User: A histidine on a strand of this target, the last of three closely spaced histidines, lies at the heart of the site. The target is bis(5'-adenosyl)-triphosphatase from asterids, possibly one domain of it. How does this 75-residue minibinder meet it?

Target: MLLGPFIQPSRYRLHSFARASSSFTQTSPKMDSESYMFGPYKIDLKQVFYSTQLSYALVNLRPVVPGVREIKRFVDLTADETSDIWLTAQKVGLQLESYHKASSLTFTIQDGPQSGQTVPHVHIHILPRKSGDFEKNDEIYDAIKEKEKELKQKLDLDEERKDRTIEEMAEEAANYRKLFT

Starting binder: QNDIPDVEIYNVPPSQGPKIQLIVKILTLEEIYDEAEKIVAKSKKGSKKAKIADRIADISEELIFKTMEELEKLQ

In silico complex, binder last:
């Protein structure tokens, strides 16, 4: 993997960066790319706002790892993966609740097709909740179903979000990254 | 119709998790660097605010470079 996508000669003050890493003086346009292949991952790097050794948090996109089997079902996570994903959800949930001035959180996993799982990779939705966001609390399940459906549409068609641009998602992720200093 | 914020947490292979952590760190540092540069540009020359932001930009850039070296070592 090259570091060229992050290097813009005119962006940085320190000349030693270019001198010490002459192989990093790539063309500047690729360093400004909004999306990029990173190793075996096909992800928008700007959508990721937090990660651990075993988990990561995204704004409304999922990575696809070519040639690597995804863990499809919750039961197939190892003990360490299970612990890490929930501790990550705990930390992310706390920050999102505060950021959105919410007073509650909904955590949900759709595990298997009859539960509405559309992406064959185990994931947790985190939704900050406010008083009056739904007339009846059970209406949240319809909203979760719609969000899960949107994930599949992005995967299948590589289409831009009909409700949100890639730029809006990247900006949202950047705002969340500030919360994990 | 309610537009409730939604984020997703996924598991990641152990071979890739550390690489993603370094990438998130670089993205965060670049945002700090860019914000510090904006403050310098909008502040009175020589002000305390400008001097502090200037130092933050320098430190952030040094950390970006170090973190990129760390990321390269994981290749």
């Amino acid at each position: 993997m090259l570091l060229g996508p992050f290097i813009q000669p005119s962006r940085y003050r320190l000349h030693s960066f270019a001198r010490a890493s002459s192989s990093f003086t790539q063309t500047s346009p690729k360093m400004d790319s909004e999306s990029y292949m990173f190793g075996p991952y096909k992800i928008d790097l700007k959508q990721v706002f937090y990660s651990t050794q075993l988990s990561y948090a995204l704004v409304n996109l999922r990575p696809v790892v070519p040639g690597v089997r995804e863990i499809k079902r919750f039961v197939d996570l190892t003990a360490d993966e299970t612990s890490d994903i929930w501790l990550t959800a705990q930390k992310v949930g706390l920050q999102l609740e505060s950021y959105h001035k919410a007073s509650s959180l909904t955590f949900t996993i759709q595990d298997g097709p009859q539960s509405g799982q559309t992406v064959p990779h185990v994931h947790i939705h985190i939704l900050p909740r406010k008083s009056g966001d739904f007339e009846k609390n059970d209406e949240i399940y319809d909203a979760i179903k719609e969000k899960e459906k949107e994930l599949k549409q992005k995967l299948d068609l590589d289409e831009e979000r009909k409700d949100r641009t890639i730029e809006e998602m990247a900006e949202e992720a950047a705002n969340y990254r500030k919360l994990f200093t | 119709q309610n537009d409730i914020p939604d984020v997703e947490i996924y598991n990641v292979p152990p071979s890739q998790g550390p690489k993603i952590q370094l990438i998130v760190k670089i993205l965060t540092l670049e945002e700090i660097y860019d914000e510090a540069e904006k403050i310098v540009a909008k502040s009175k020359k020589g002000s305390k605010k400008a001097k502090i932001a200037d130092r933050i930009a320098d430190i952030s850039e040094e950390l970006i470079f170090k973190t990129m070296e760390e990321l390269e070592k994981l290749q």

Reply: Every structure and outcome here is a computed prediction, plausible but untested by experiment. That histidine, target H125, hydrogen-bonds to binder D6 and E8. The binder's strand pairs with target Y56 and L58 on one side and I124 and I126 on the other, setting binder V7 and I9 among largely hydrophobic residues. The binder's first helix lies across target L45, V48 and R177, and its second meets the target's N-terminal region. Each variant is built on the best design so far, the incumbent, and compared with it.

User: What impact do E8Q and E31D have on binding strength?

Reply: Predicted binding strength increases, and this variant becomes the incumbent. On the binder's strand, Q8 keeps the bonds to the backbone of target L58 and N60 but no longer hydrogen-bonds to H125. In the first helix, the shorter D31 leaves target A174 yet retains the salt bridge to R177. Removing a charge beside target L151 may help, though neither mutation is tested alone.

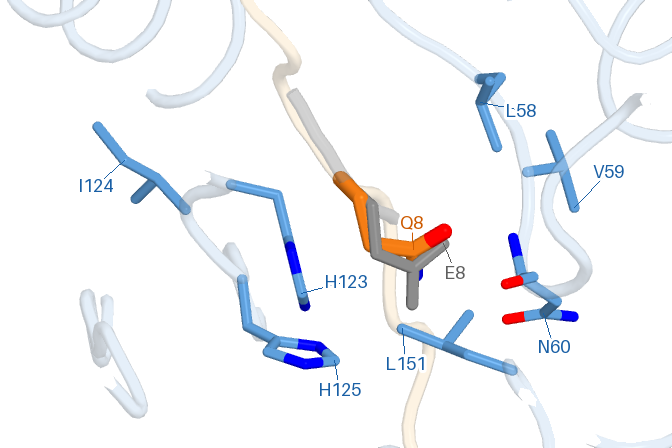
E8Q, with the old side chain gray, the new one orange, and target residues including L58, N60 and H125 blue. In every panel, a dashed line is a polar contact in that particular model; only those that persist from model to model count as bonds in the text.

User: After N2L and I26G, does the binder attach better?

Reply: No, it is predicted to attach far less well, with no reliable pose. Binder N2, in the opening loop, has no lasting contact in the incumbent, while I26 rests against target F6. Glycine removes that side chain and tends to destabilize helices, making it the likelier cause.

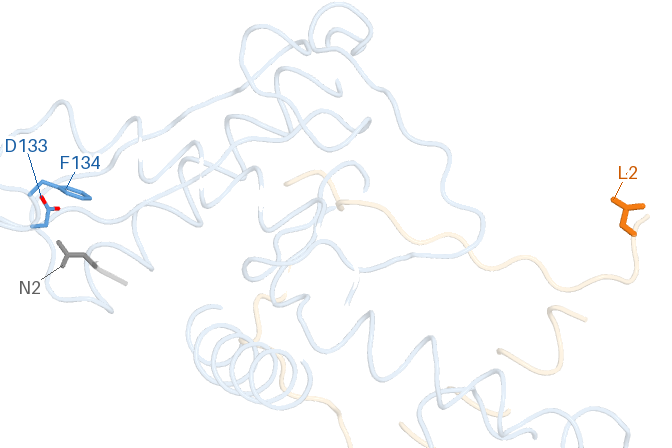
N2L near target D133 and F134, with the variant laid onto the incumbent's pose.

User: Does the variant with Y10R and D54E lose affinity?

Reply: No, predicted affinity is preserved, and the incumbent stays. Binder R10 keeps the strand pairing and most of tyrosine's packing, adding hydrogen bonds and a salt bridge to target E70. However, binder N11 loses its bonds to target H121, and position 54 in the second helix lets go of target R13. Gains and losses may cancel.

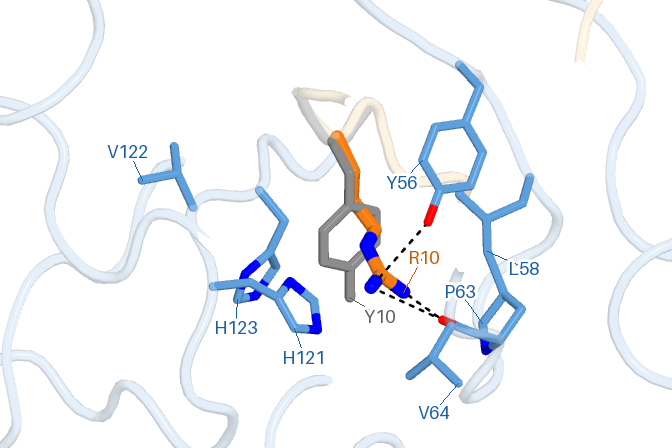
Y10R among target Y56, L58, P63 and H121.

User: In what direction, if any, would P13D and Q16E move binding?

Reply: Upward, in the prediction, so both join the incumbent. Binder loop residue 13 trades contact with target V68 for a backbone hydrogen bond to G67, plausibly because aspartate has the amide hydrogen that proline lacks. In the first helix, E16 leaves target V68 for G67 and hydrogen-bonds to Y41. Binder N11 also switches from target H121 to the backbone of R69. Either mutation, or both, could be responsible.

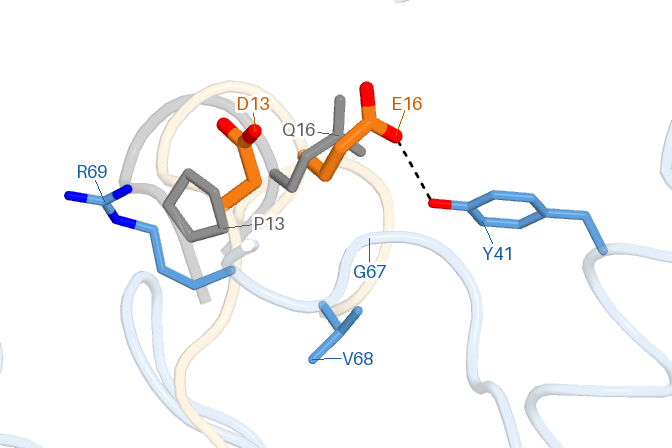
P13D and Q16E beside target Y41, G67, V68 and R69.

User: Identify the impact of L27Q and E62N on binding strength.

Reply: Modelled binding strength decreases. In the first helix, L27 nestles among target K42, L45, K46 and R177, whereas glutamine keeps only a hydrogen bond to the K42 backbone. Binder position 62 has no stable contact either way. The likely cost is lost nonpolar packing, since even lysine and arginine offer hydrocarbon stems.

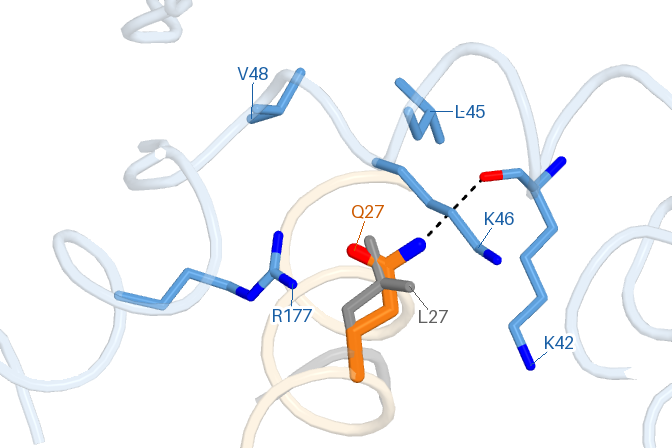
L27Q among target K42, L45, K46 and R177.

User: Can you say whether the binder attaches better after T28S and E61D?

Reply: No, it is expected to attach about as before. Binder residue 28 only grazes target R177 and T181 in either form. In the second helix, E61 lies against target Y12, while D61 merely brushes target S10 and L14, suggesting that the Y12 contact matters little.

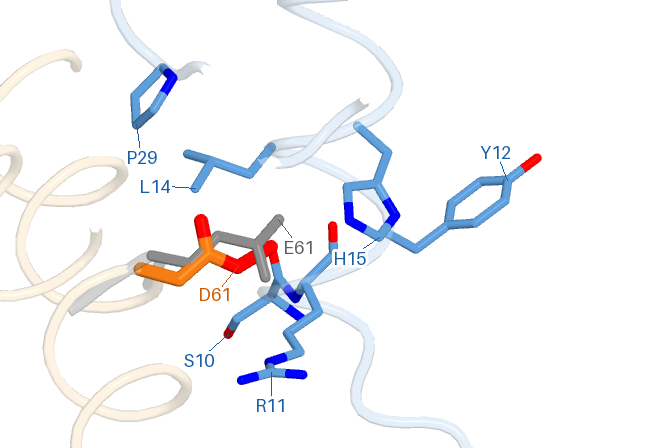
E61D near target S10, Y12 and L14.

User: Does pairing T28S with Q75N cost affinity?

Reply: No, computed affinity holds. Binder S28 again sits at the fringe, and at the binder's C-terminus, asparagine reaches target F38 as glutamine does. These conservative shortenings seem to give up nothing important.

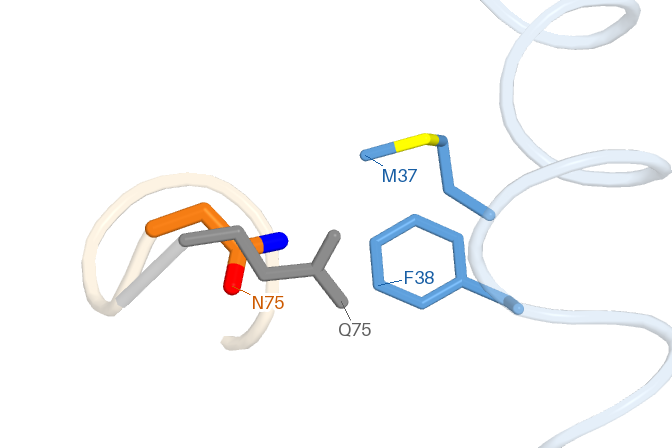
Q75N beside target M37 and F38.

User: Which way, if any, would S43T with Q75N move binding?

Reply: Neither way; predicted binding stays put. Binder loop residue 43 has no regular partner on the target as serine or threonine, and N75 keeps the contact with target F38.

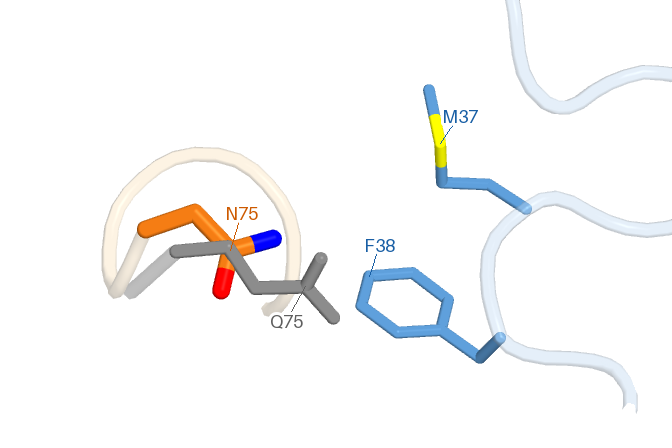
Target M37 and F38 alongside the Q75N mutation.

User: What do Y10F and L27M do to binding strength?

Reply: Predicted strength is essentially unaffected. Binder F10 keeps tyrosine's strand pairing and its contacts with target Y56, L58, V68, H121 and H123, adding L61, so the hydroxyl appears dispensable. Binder M27 touches the same residues as leucine, consistent with that spot accepting a nonpolar chain of similar size.

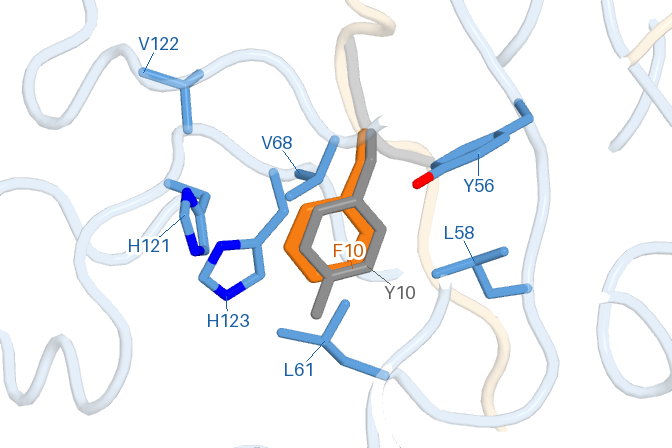
Y10F among target Y56, L58, L61 and H123.

User: With V7R and L27Y, does the binder attach better than before?

Reply: No, modelled attachment is far weaker, and no dependable pose emerges. In the incumbent, V7 fits among target F49, L96, I126 and Y176, a hydrophobic pocket probably ill suited to a long, charged arginine. Tyrosine may also be too bulky at binder position 27, and the effects cannot be separated.

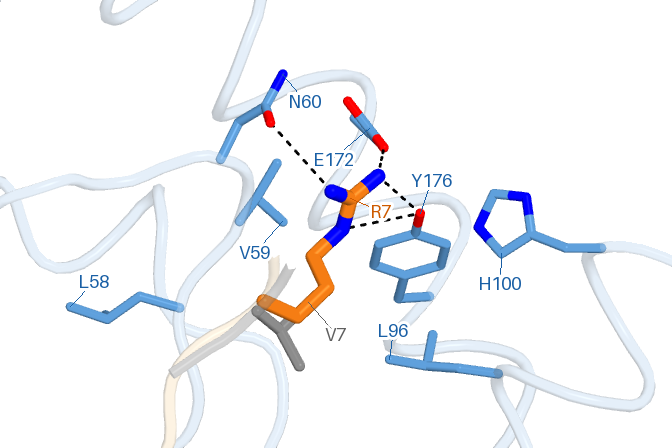
V7R near target L96, H100 and Y176.

User: Does the variant carrying D54S and E72F lose affinity?

Reply: No, affinity is predicted to be preserved. Neither of these second-helix residues holds the target in the incumbent, and nor does S54. Binder F72 gains contact with target Y36 and M37, but that added packing brings no clear benefit.

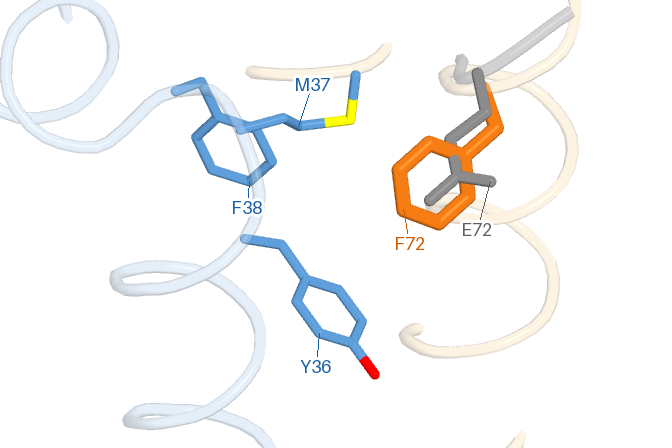
E72F beside target Y36, M37 and F38.

User: In what direction would I64V and Q75N shift binding, if at all?

Reply: Computed binding stays where it is. Binder position 64, in the second helix, makes no persistent contact before or after. This time binder N75 slips off target F38 and just skims M37, suggesting that the terminal residue contributes little.

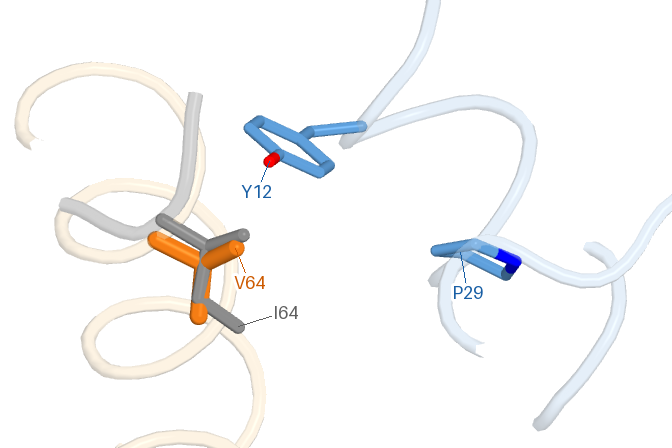
I64V near target Y12 and P29.

User: What is the impact of D3T and I4P?

Reply: Expected binding strength is about unchanged. In the binder's opening loop, T3 loses a faint contact with target K147. Binder P4 gives up the backbone bond to that lysine but still lies against target L127, D133 and F134, adding R129. Proline's ring seems an adequate substitute for isoleucine.

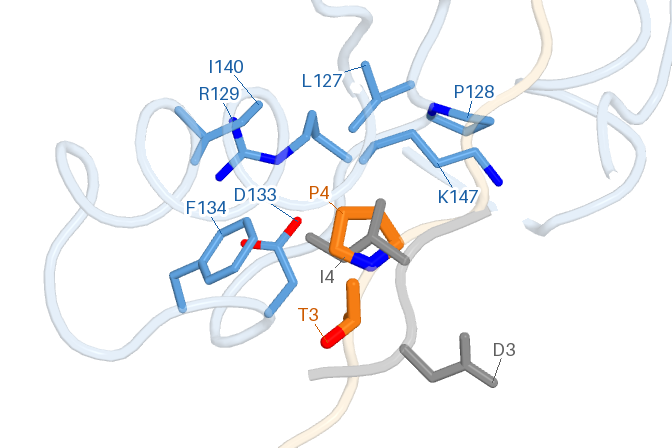
I4P and D3T near target L127, F134 and K147.

User: Does the binder attach better after P14M and K19I?

Reply: No, it is predicted to attach far less well. Binder M14 touches target L54 as proline does, while I19, in the first helix, loses lysine's contact with target Y41. The contacts hardly explain so large a drop. Losing proline's stiffening of the loop may contribute, but neither mutation is isolated.

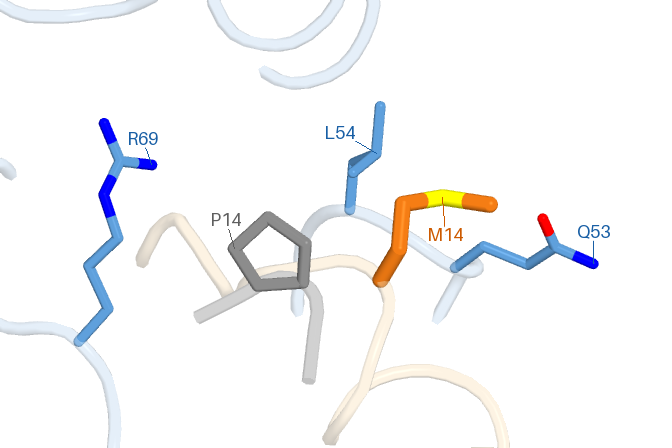
P14M beside target Q53, L54 and R69.

User: Is affinity lost with V12D and L27D?

Reply: Yes, predicted affinity falls sharply, and the binder cannot be placed with confidence. In the incumbent, loop residue V12 bonds to the backbone of target L54 and sits against L54, S55 and Y56, while binder L27 covers the patch around target L45. Both mutations put short, charged side chains where nonpolar ones pack, which is probably costly even with target lysines near the latter.

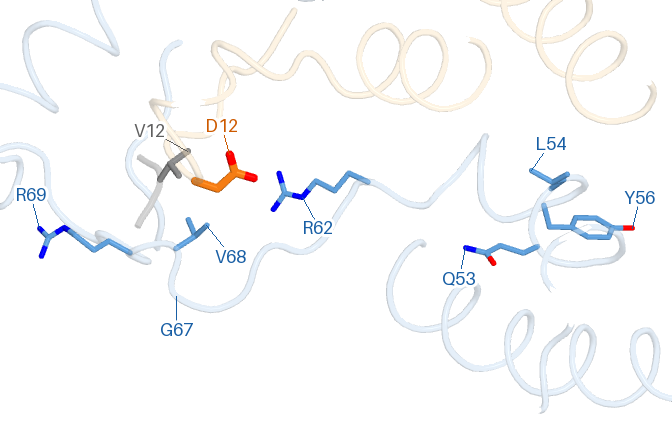
V12D among target Q53, L54 and Y56.

User: Which design comes out best, and what does this target want from a binder?

Reply: The best carries E8Q, P13D, Q16E and E31D. It has a confidently modelled interface and is predicted to bind better than the start.

Final binder: QNDIPDVQIYNVDPSEGPKIQLIVKILTLEDIYDEAEKIVAKSKKGSKKAKIADRIADISEELIFKTMEELEKLQ

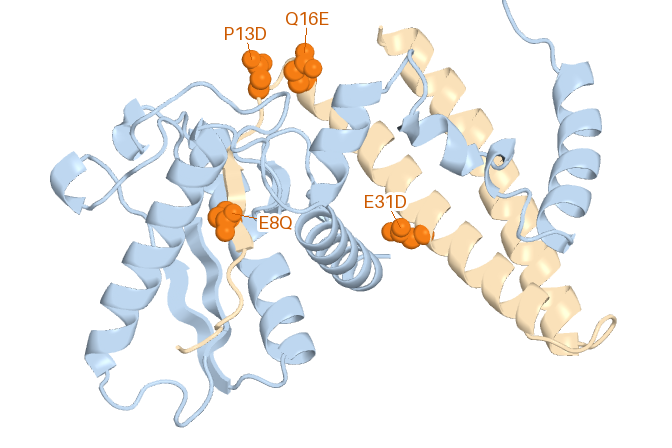
The final complex, with the target pale blue, the binder pale orange, and side chains that differ from the start as orange spheres.

The predictions favor a binder strand paired between the target's strands, with hydrophobic side chains at binder V7, I9 and V12, although I9 is judged from contacts alone. Binder position 10 accepts tyrosine, phenylalanine or arginine, all large enough to lie across target Y56 and L58. Further along the binder, they favor D13 with E16, bonding to target G67 and Y41, and leucine or methionine at position 27. Neutral Q8 is favored together with D31, which keeps an acid opposite target R177. The second-helix and terminal positions sampled appear to offer little.

The predictions argue against charge at binder positions 7 and 12, polar or bulky residues at 27, glycine at 26, and replacing P14 and K19 together, though each warning rests on paired mutations.